Client: The target is D-aminoacyl-tRNA deacylase from Ignisphaera aggregans.

Target sequence: MDSYIEYLVAFSVNDPAGKGIAEAFIDIAHCNKIDYIPIIDLKTEALYLCKDLKSIIVGFNEDVLFFDFLENVKDVKYFIILSRHTSESRMPSLTTHVPGNPWGKNVAGGEPWEMPPANPILMWYFLKEFNIQCDRHNLMEFKRSYEVTHHGPTSITRPITFVEIGSSEKEWRMVNAHRAVAFTVIEGIKKMLTNIYSSEPCIVSIGFGGTHYAPLFTRRAIEYNECYGHIIPNYVIKELGLEDIRSIAIKAINATPKVKRIVIEKMKSEVKKAIASIAKEQGLDIISY

Starting minibinder: MPIEDMNLAQLKAEVVRLADQVEIAAQMIGLVEEGEITPGSPAWRDSKERIAEILGTDDFDGVESDDDLEKFFRRKADEHVAAGNRIKALQ

Predicted starting complex, target first:
């Protein structure tokens, strides 16, 4: 059987969290260092083949915000980016999100108005696995949640998922956190590979509203088996007129294959109606707070 | 150093630094909107101290109100756009 690669796991070699997770992944999964693979025509700082996971792990010198060049990689279905997370709270955290700029600002890499495809089922597996791995690695004080859609890379046409350790230099260098996230990513990939033959494990959903760590949508993912990719926060929504909100709702739907539901947190009635109208036009369930 | 005087490597590092500052400002704006922190409160001062430790020392010390925070956010977003445009001009 030919080695078929489905997942590219990427990190910046200059990121202590991303690098630490990648090194743990390579060790746990017994990945083999390789010098070359035809599907990558890019300069790499690290390249490992993880056959049993249909995955490669690739290190680059660039910051993850500049990983738009991953679009040049051939024949890979999914991207996973291992990264640090910085937070004003310094709360130790494990998070997952899809990148994107759901507004007219080119904030933190990427391009304005660009929302790459999400992988909501993979993100849901990561979110649930965070709890297991935090227990196993004595990290129960770590917050485990989604983050809203933000930053680059955005010029990517295949599903792309960030997995991050936050929120400061201390946590970024914690070896047990590296291992917890590496096990999380490995288990998520395994579940996706076996899920090819089973029914949908969760209700594919889009979130509108709320704050950066998406507390409502994180809770609903656990309690109601909703799997989120794109989550558009209040600080973005407040900057947009109604036509831009409609446009972003359409972009989020188009970036979320097999989406079934839009969940709308408390916000101004006119904004809710605009989002709900788009959801109805697309035949989606609506849950509104 | 002014963005005009930076080489490509310095500009890329500056974009990363600006991205962190913009993201932290957005997080803090969200906390204010939810009522989790209020300008002038102990929680507000604690947030500023934590941010200073994460980013090192910077111009966040002067951010004392909702309006200051919004201005900081917009200024950093504008600086990010300027740095990105400079990168494109050099490539």

Consultant: All structures here are modeled, and the binding effects estimated from them have not been tested experimentally.

Client: What does the first step, R50F+H80N, do?

Consultant: It is predicted to bind much better and becomes the incumbent. In the binder's second helix, Arg50 forms a salt bridge and a backbone hydrogen bond with target Glu88. Phe50 gives these up and lies against the target's Glu88, Ser89 and Arg90, perhaps suiting that loop better than a positive charge beside Arg90. In the third helix, His80 hydrogen-bonds to the backbone of target Asn106, Ala108 and Gly109, while the smaller Asn80 keeps only the bond to Ala108. Neither change can be credited alone.

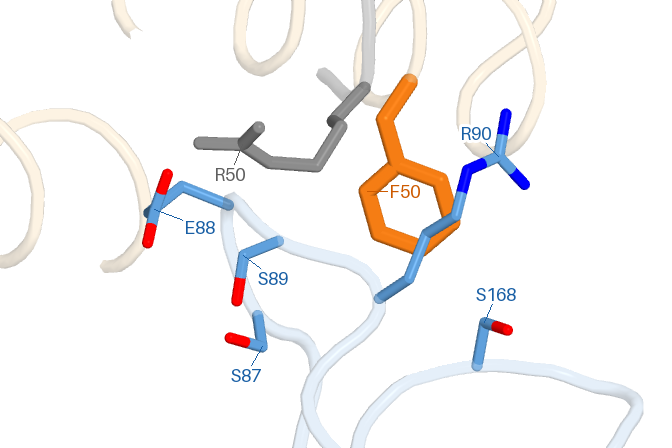
R50F is shown with target Ser87 to Arg90 and Ser168, the old side chain in gray, the new in orange and target residues in blue. The close-ups each come from a single predicted structure, whose polar contacts are dashed; only those that persist from model to model count as bonds in the text.

Client: Building on that, what about S47L+E53D+R74F?

Consultant: Predicted affinity is far lower, with no reliable binding pose. In the incumbent, binder Ser47 hydrogen-bonds to target Glu88, while binder Glu53 and Arg74 form salt bridges with target Arg90 and Glu239. Leucine and phenylalanine cannot supply those polar interactions, and aspartate may fall short.

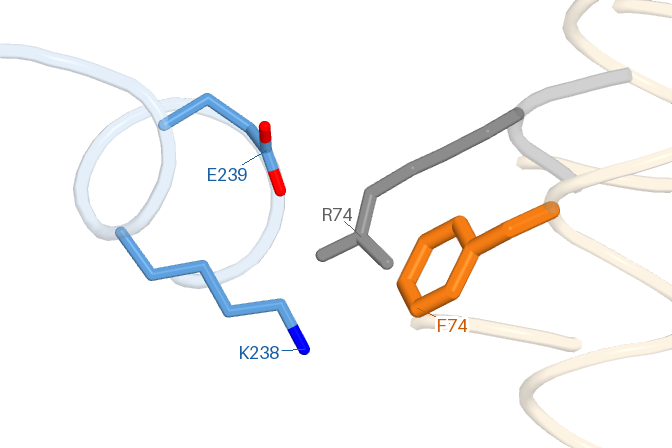
R74F is overlaid on the earlier pose, near target Lys238 and Glu239.

Client: And E34K+E53K?

Consultant: The predicted effect is strongly negative, and the binder's placement is uncertain. Glu34, in its first helix, normally hydrogen-bonds to target Thr211. Lysine cannot accept a hydrogen bond there, and at position 53 it would likely repel target Arg90.

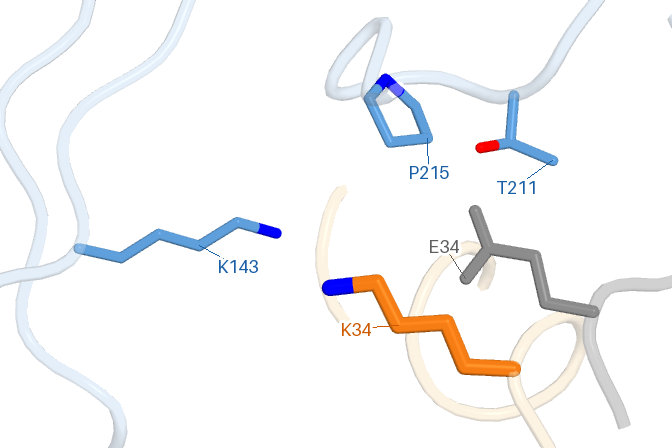
E34K is superimposed on the earlier pose, with target Lys143, Thr211 and Pro215.

Client: How does E33H+A77L fare?

Consultant: It is predicted to bind much worse, without a trustworthy pose. Histidine removes the charge that pairs binder Glu33 with target Lys238. Binder Ala77 only grazes target Lys105 and Val107, and leucine may fit poorly there.

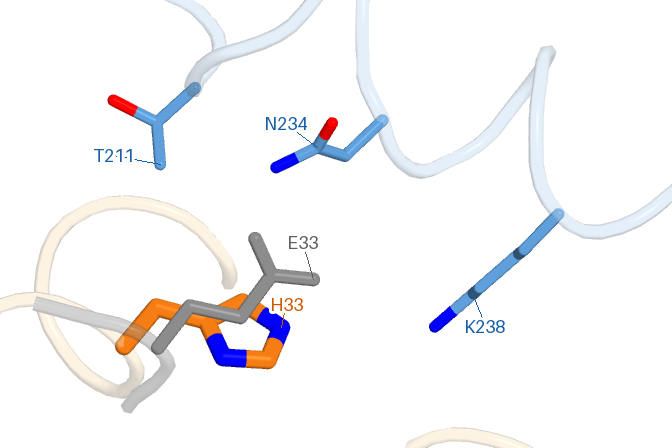
E33H is placed on the earlier pose, beside target Thr211, Asn234 and Lys238.

Client: What comes of V15A+L31N+F60L?

Consultant: Predicted affinity is about the same, so the incumbent stays. Shrinking binder Val15 loosens its packing on target Phe66, while binder Asn31 replaces leucine's packing on target Glu88 with a hydrogen bond. Position 60, in a binder loop, has no lasting target contact either way. The effects may be small or may cancel.

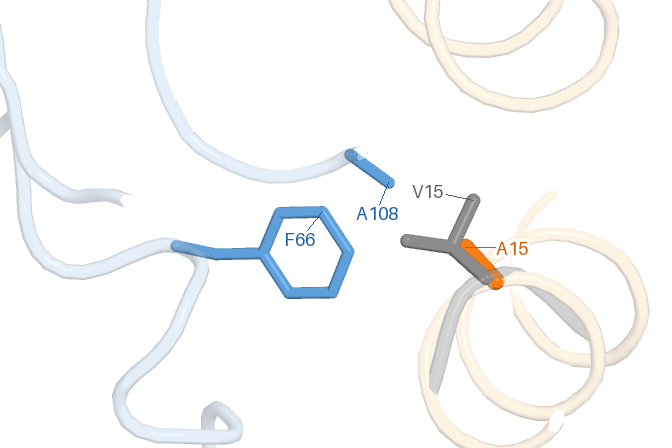
V15A appears with target Phe66 and Ala108.

Client: What about K12R+E34D+E53Q?

Consultant: The predicted effect is strongly negative, and no dependable pose emerges. The changes look conservative, but arginine alters the binder side chain resting on target Phe66, Asp34 has less reach toward target Thr211, and Gln53 has no charge to pair with target Arg90.

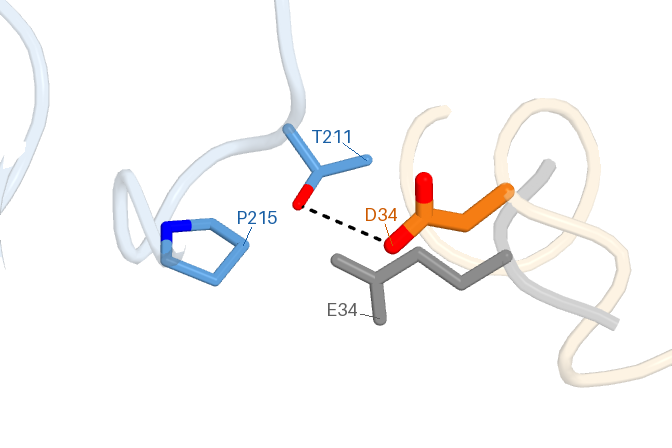
E34D is shown near target Thr211 and Pro215.

Client: And L31N+N85D?

Consultant: This is predicted to bind far worse, with the pose unresolved. Binder Leu31 normally rests on target Glu88, but asparagine was tolerated there alongside other changes, which casts suspicion on Asp85. Asn85, in the binder's third helix, has no persistent target contact, so the contacts leave the loss unexplained.

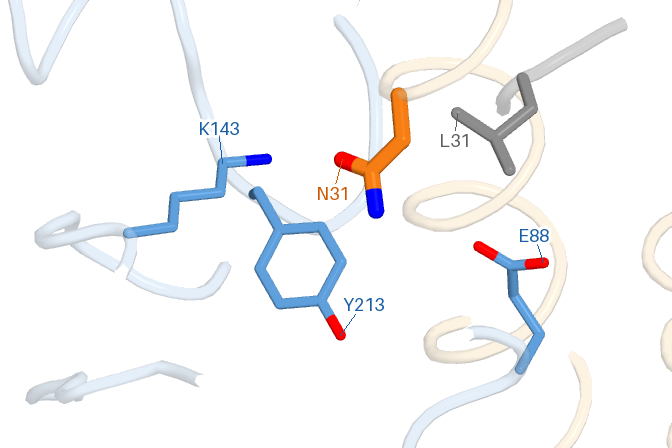
L31N is laid over the earlier pose, with target Glu88, Lys143 and Tyr213.

Client: What does A19T+A77E+D78E do?

Consultant: Predicted affinity falls sharply. Binder Ala19 sits against target Ala108, whereas Thr19 contacts target Leu65. Binder Glu77 packs against target Trp103 and gains a salt bridge to Lys105, as the change at 78 loses one to that same lysine. Binder Glu23 also loses its hydrogen bond to target His85. The branched threonine may disturb how the first helix sits.

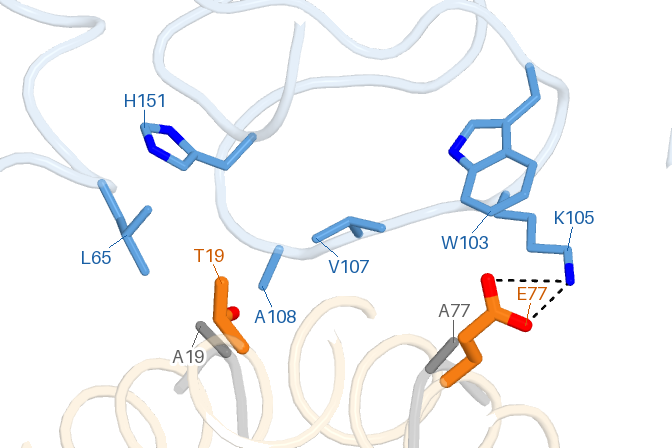
A77E and A19T appear with target Leu65, Trp103, Lys105, Val107, Ala108 and His151.

Client: How about A26P+F50R+F73Y?

Consultant: It is predicted to bind much worse. Binder Pro26 still touches target Tyr235, but proline tends to distort a helix. Binder Tyr73 loses phenylalanine's contacts with target Trp103 and Tyr235. The restored Arg50 pairs with target Glu88 but lies near the like charge of Arg90. Any of these could contribute.

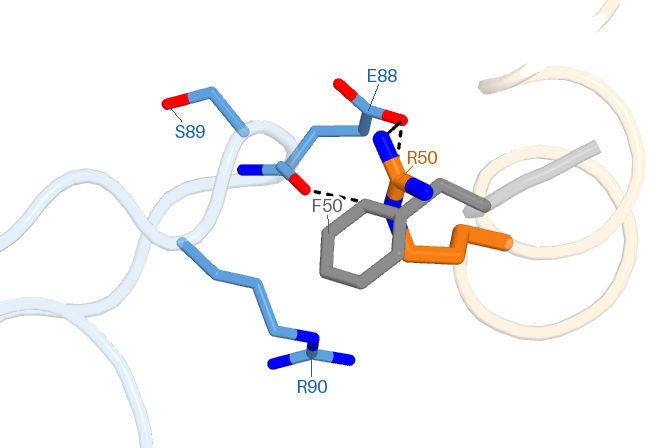
F50R is shown with target Glu88, Ser89 and Arg90, the old binder overlaid on the new pose.

Client: And E23I+F50R?

Consultant: The predicted effect is roughly neutral, and the incumbent stays. Binder Glu23 hydrogen-bonds to target His85, His150 and His212, but lies near the acidic Glu147 and Glu164. Ile23 just packs against His150, plausibly shedding repulsion along with those bonds. Binder Arg50 regains its bonds to target Glu88. Phe50 is therefore dispensable here: either Ile23 compensates, or Asn80 supplies much of the earlier gain.

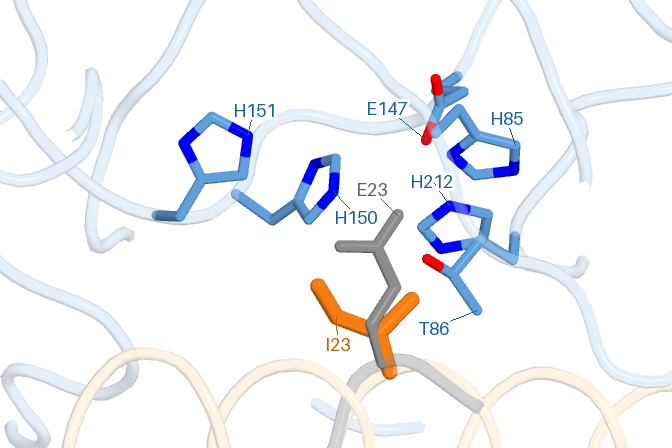
E23I is shown among target His85, Thr86, Glu147, His150, His151 and His212.

Client: What happens with A19V+S47Y+F50H?

Consultant: Predicted affinity is much lower, and no pose is convincing. Valine puts a branched side chain where binder Ala19 meets target Ala108. Tyrosine is far bulkier than the serine bonded to target Glu88, and histidine is more polar than the phenylalanine along that loop. Crowding is possible, but unconfirmed.

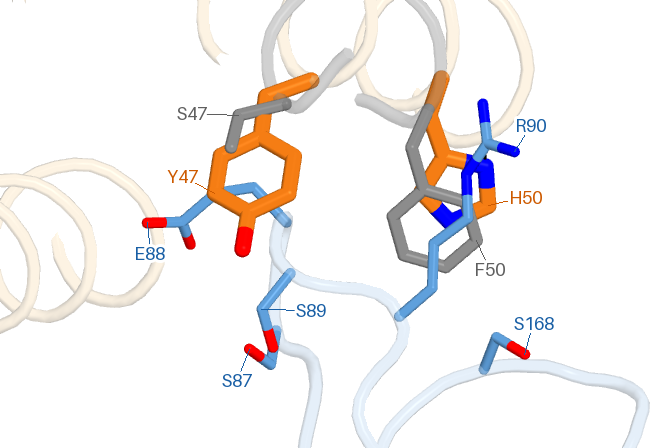
F50H and S47Y appear with target Ser87 to Arg90 and Ser168.

Client: What about A19G+I54M+A77E?

Consultant: It is predicted to bind better and becomes the incumbent. Binder Gly19 only brushes target Ala108. In the second helix, the flexible Met54 keeps isoleucine's contact with target Ser168 and also reaches Thr86. Binder Glu77 lies against target Trp103 and Val107 and pairs with Lys105, this time with Asp78 unchanged. Binder Asn85 gains a hydrogen bond to target Asn106, although the Glu33 salt bridge and Ser47 hydrogen bond are lost. Since Glu77 also appears in a poorer variant, the credit belongs to the combination.

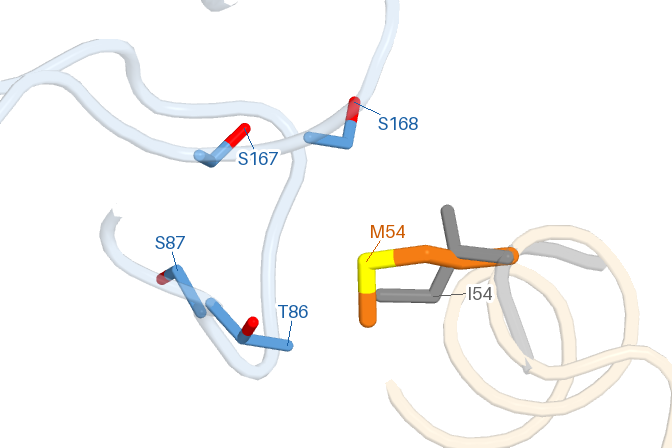
I54M is shown with target Thr86, Ser87, Ser167 and Ser168.

Client: From there, what does D20Q+E77M+V81W do?

Consultant: The predicted effect is strongly negative. Binder Asp20 forms a salt bridge with target Arg84 and a hydrogen bond with Thr86, while neutral Gln20 hardly reaches either. Binder Met77 keeps contact with target Trp103 but cannot pair with Lys105. At binder position 81, valine rests on target Asn106 and Val107, whereas tryptophan lies over Gly104 and Lys105. Lost charge pairing and added bulk may both matter.

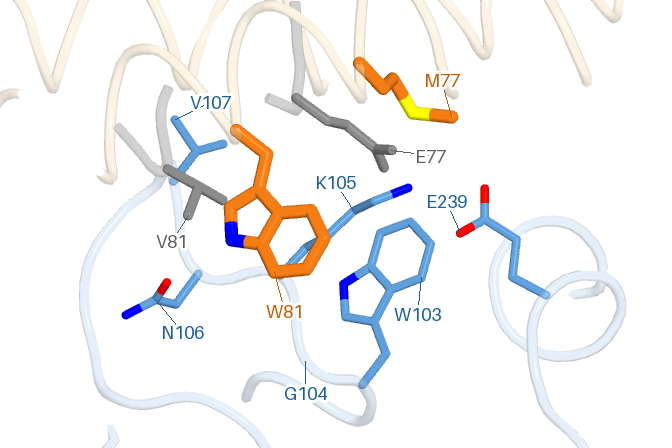
V81W and E77M appear with target Trp103 to Val107 and Glu239.

Client: And K12I+E34I+E53K?

Consultant: It is predicted to bind far worse. Binder Ile12 still rests on target Phe66, but Ile34 loses the hydrogen bond to target Thr211, and Lys53 loses the salt bridge to target Arg90. Those polar losses are the likelier cause.

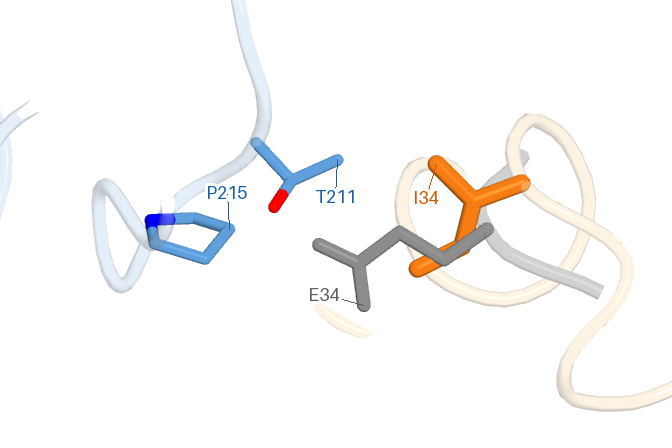
E34I is shown beside target Thr211 and Pro215.

Client: How does G30L+R74M+I87V fare?

Consultant: Predicted affinity drops steeply, leaving no credible pose. Leucine adds bulk where binder Gly30 skims target Thr211, and valine shortens the binder side chain touching target Phe66. Methionine can reproduce neither binder Arg74's salt bridge to target Glu239 nor its hydrogen bond to the Tyr235 backbone.

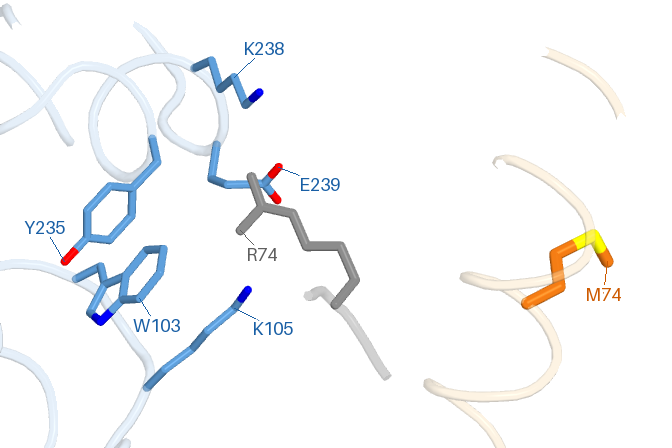
R74M is overlaid on the earlier pose, with target Trp103, Lys105, Tyr235, Lys238 and Glu239.

Client: Which design is best overall?

Consultant: The one carrying A19G+R50F+I54M+A77E+H80N. It is predicted to bind much better than the start, and its interface is modeled with confidence.

Final sequence: MPIEDMNLAQLKAEVVRLGDQVEIAAQMIGLVEEGEITPGSPAWRDSKEFIAEMLGTDDFDGVESDDDLEKFFRRKEDENVAAGNRIKALQ

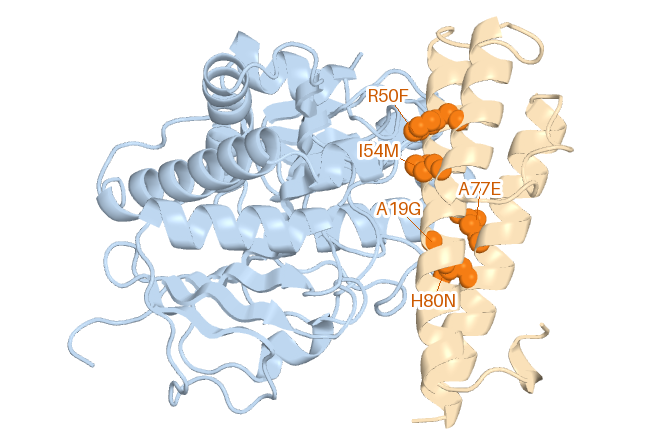
The whole final complex shows the target in pale blue, the binder in pale orange and the changed side chains as orange spheres.

Client: So what does this target want from a binder?

Consultant: The predictions favor well-placed polar partners, though every step combines changes, so individual roles are inferred. Binder Asp20, Glu53 and Glu77 meet target Arg84, Arg90 and Lys105, binder Arg74 meets target Glu239, and binder Glu34 bonds to target Thr211. Every variant replacing Glu34, Glu53 or Arg74 is predicted to bind much worse, although Glu34 never changes without Glu53.

The target loop from Thr86 to Arg90 is covered by binder Ile24, Phe50 and Met54, with Gln27 bonding to its backbone. Along the target loop around Val107 and Ala108, the predictions favor compact binder residues: glycine or alanine at 19, asparagine at 80 and valine at 81. Binder Val15 and Ile87 give target Phe66 hydrophobic contact, and Phe73 does the same for target Tyr235.

Binder positions 15, 23, 31 and 50 allow some variation in the right company. The predictions argue against removing or shortening the key charged side chains, adding bulk at 19, 30, 47 or 81, and putting proline in the middle of the first helix.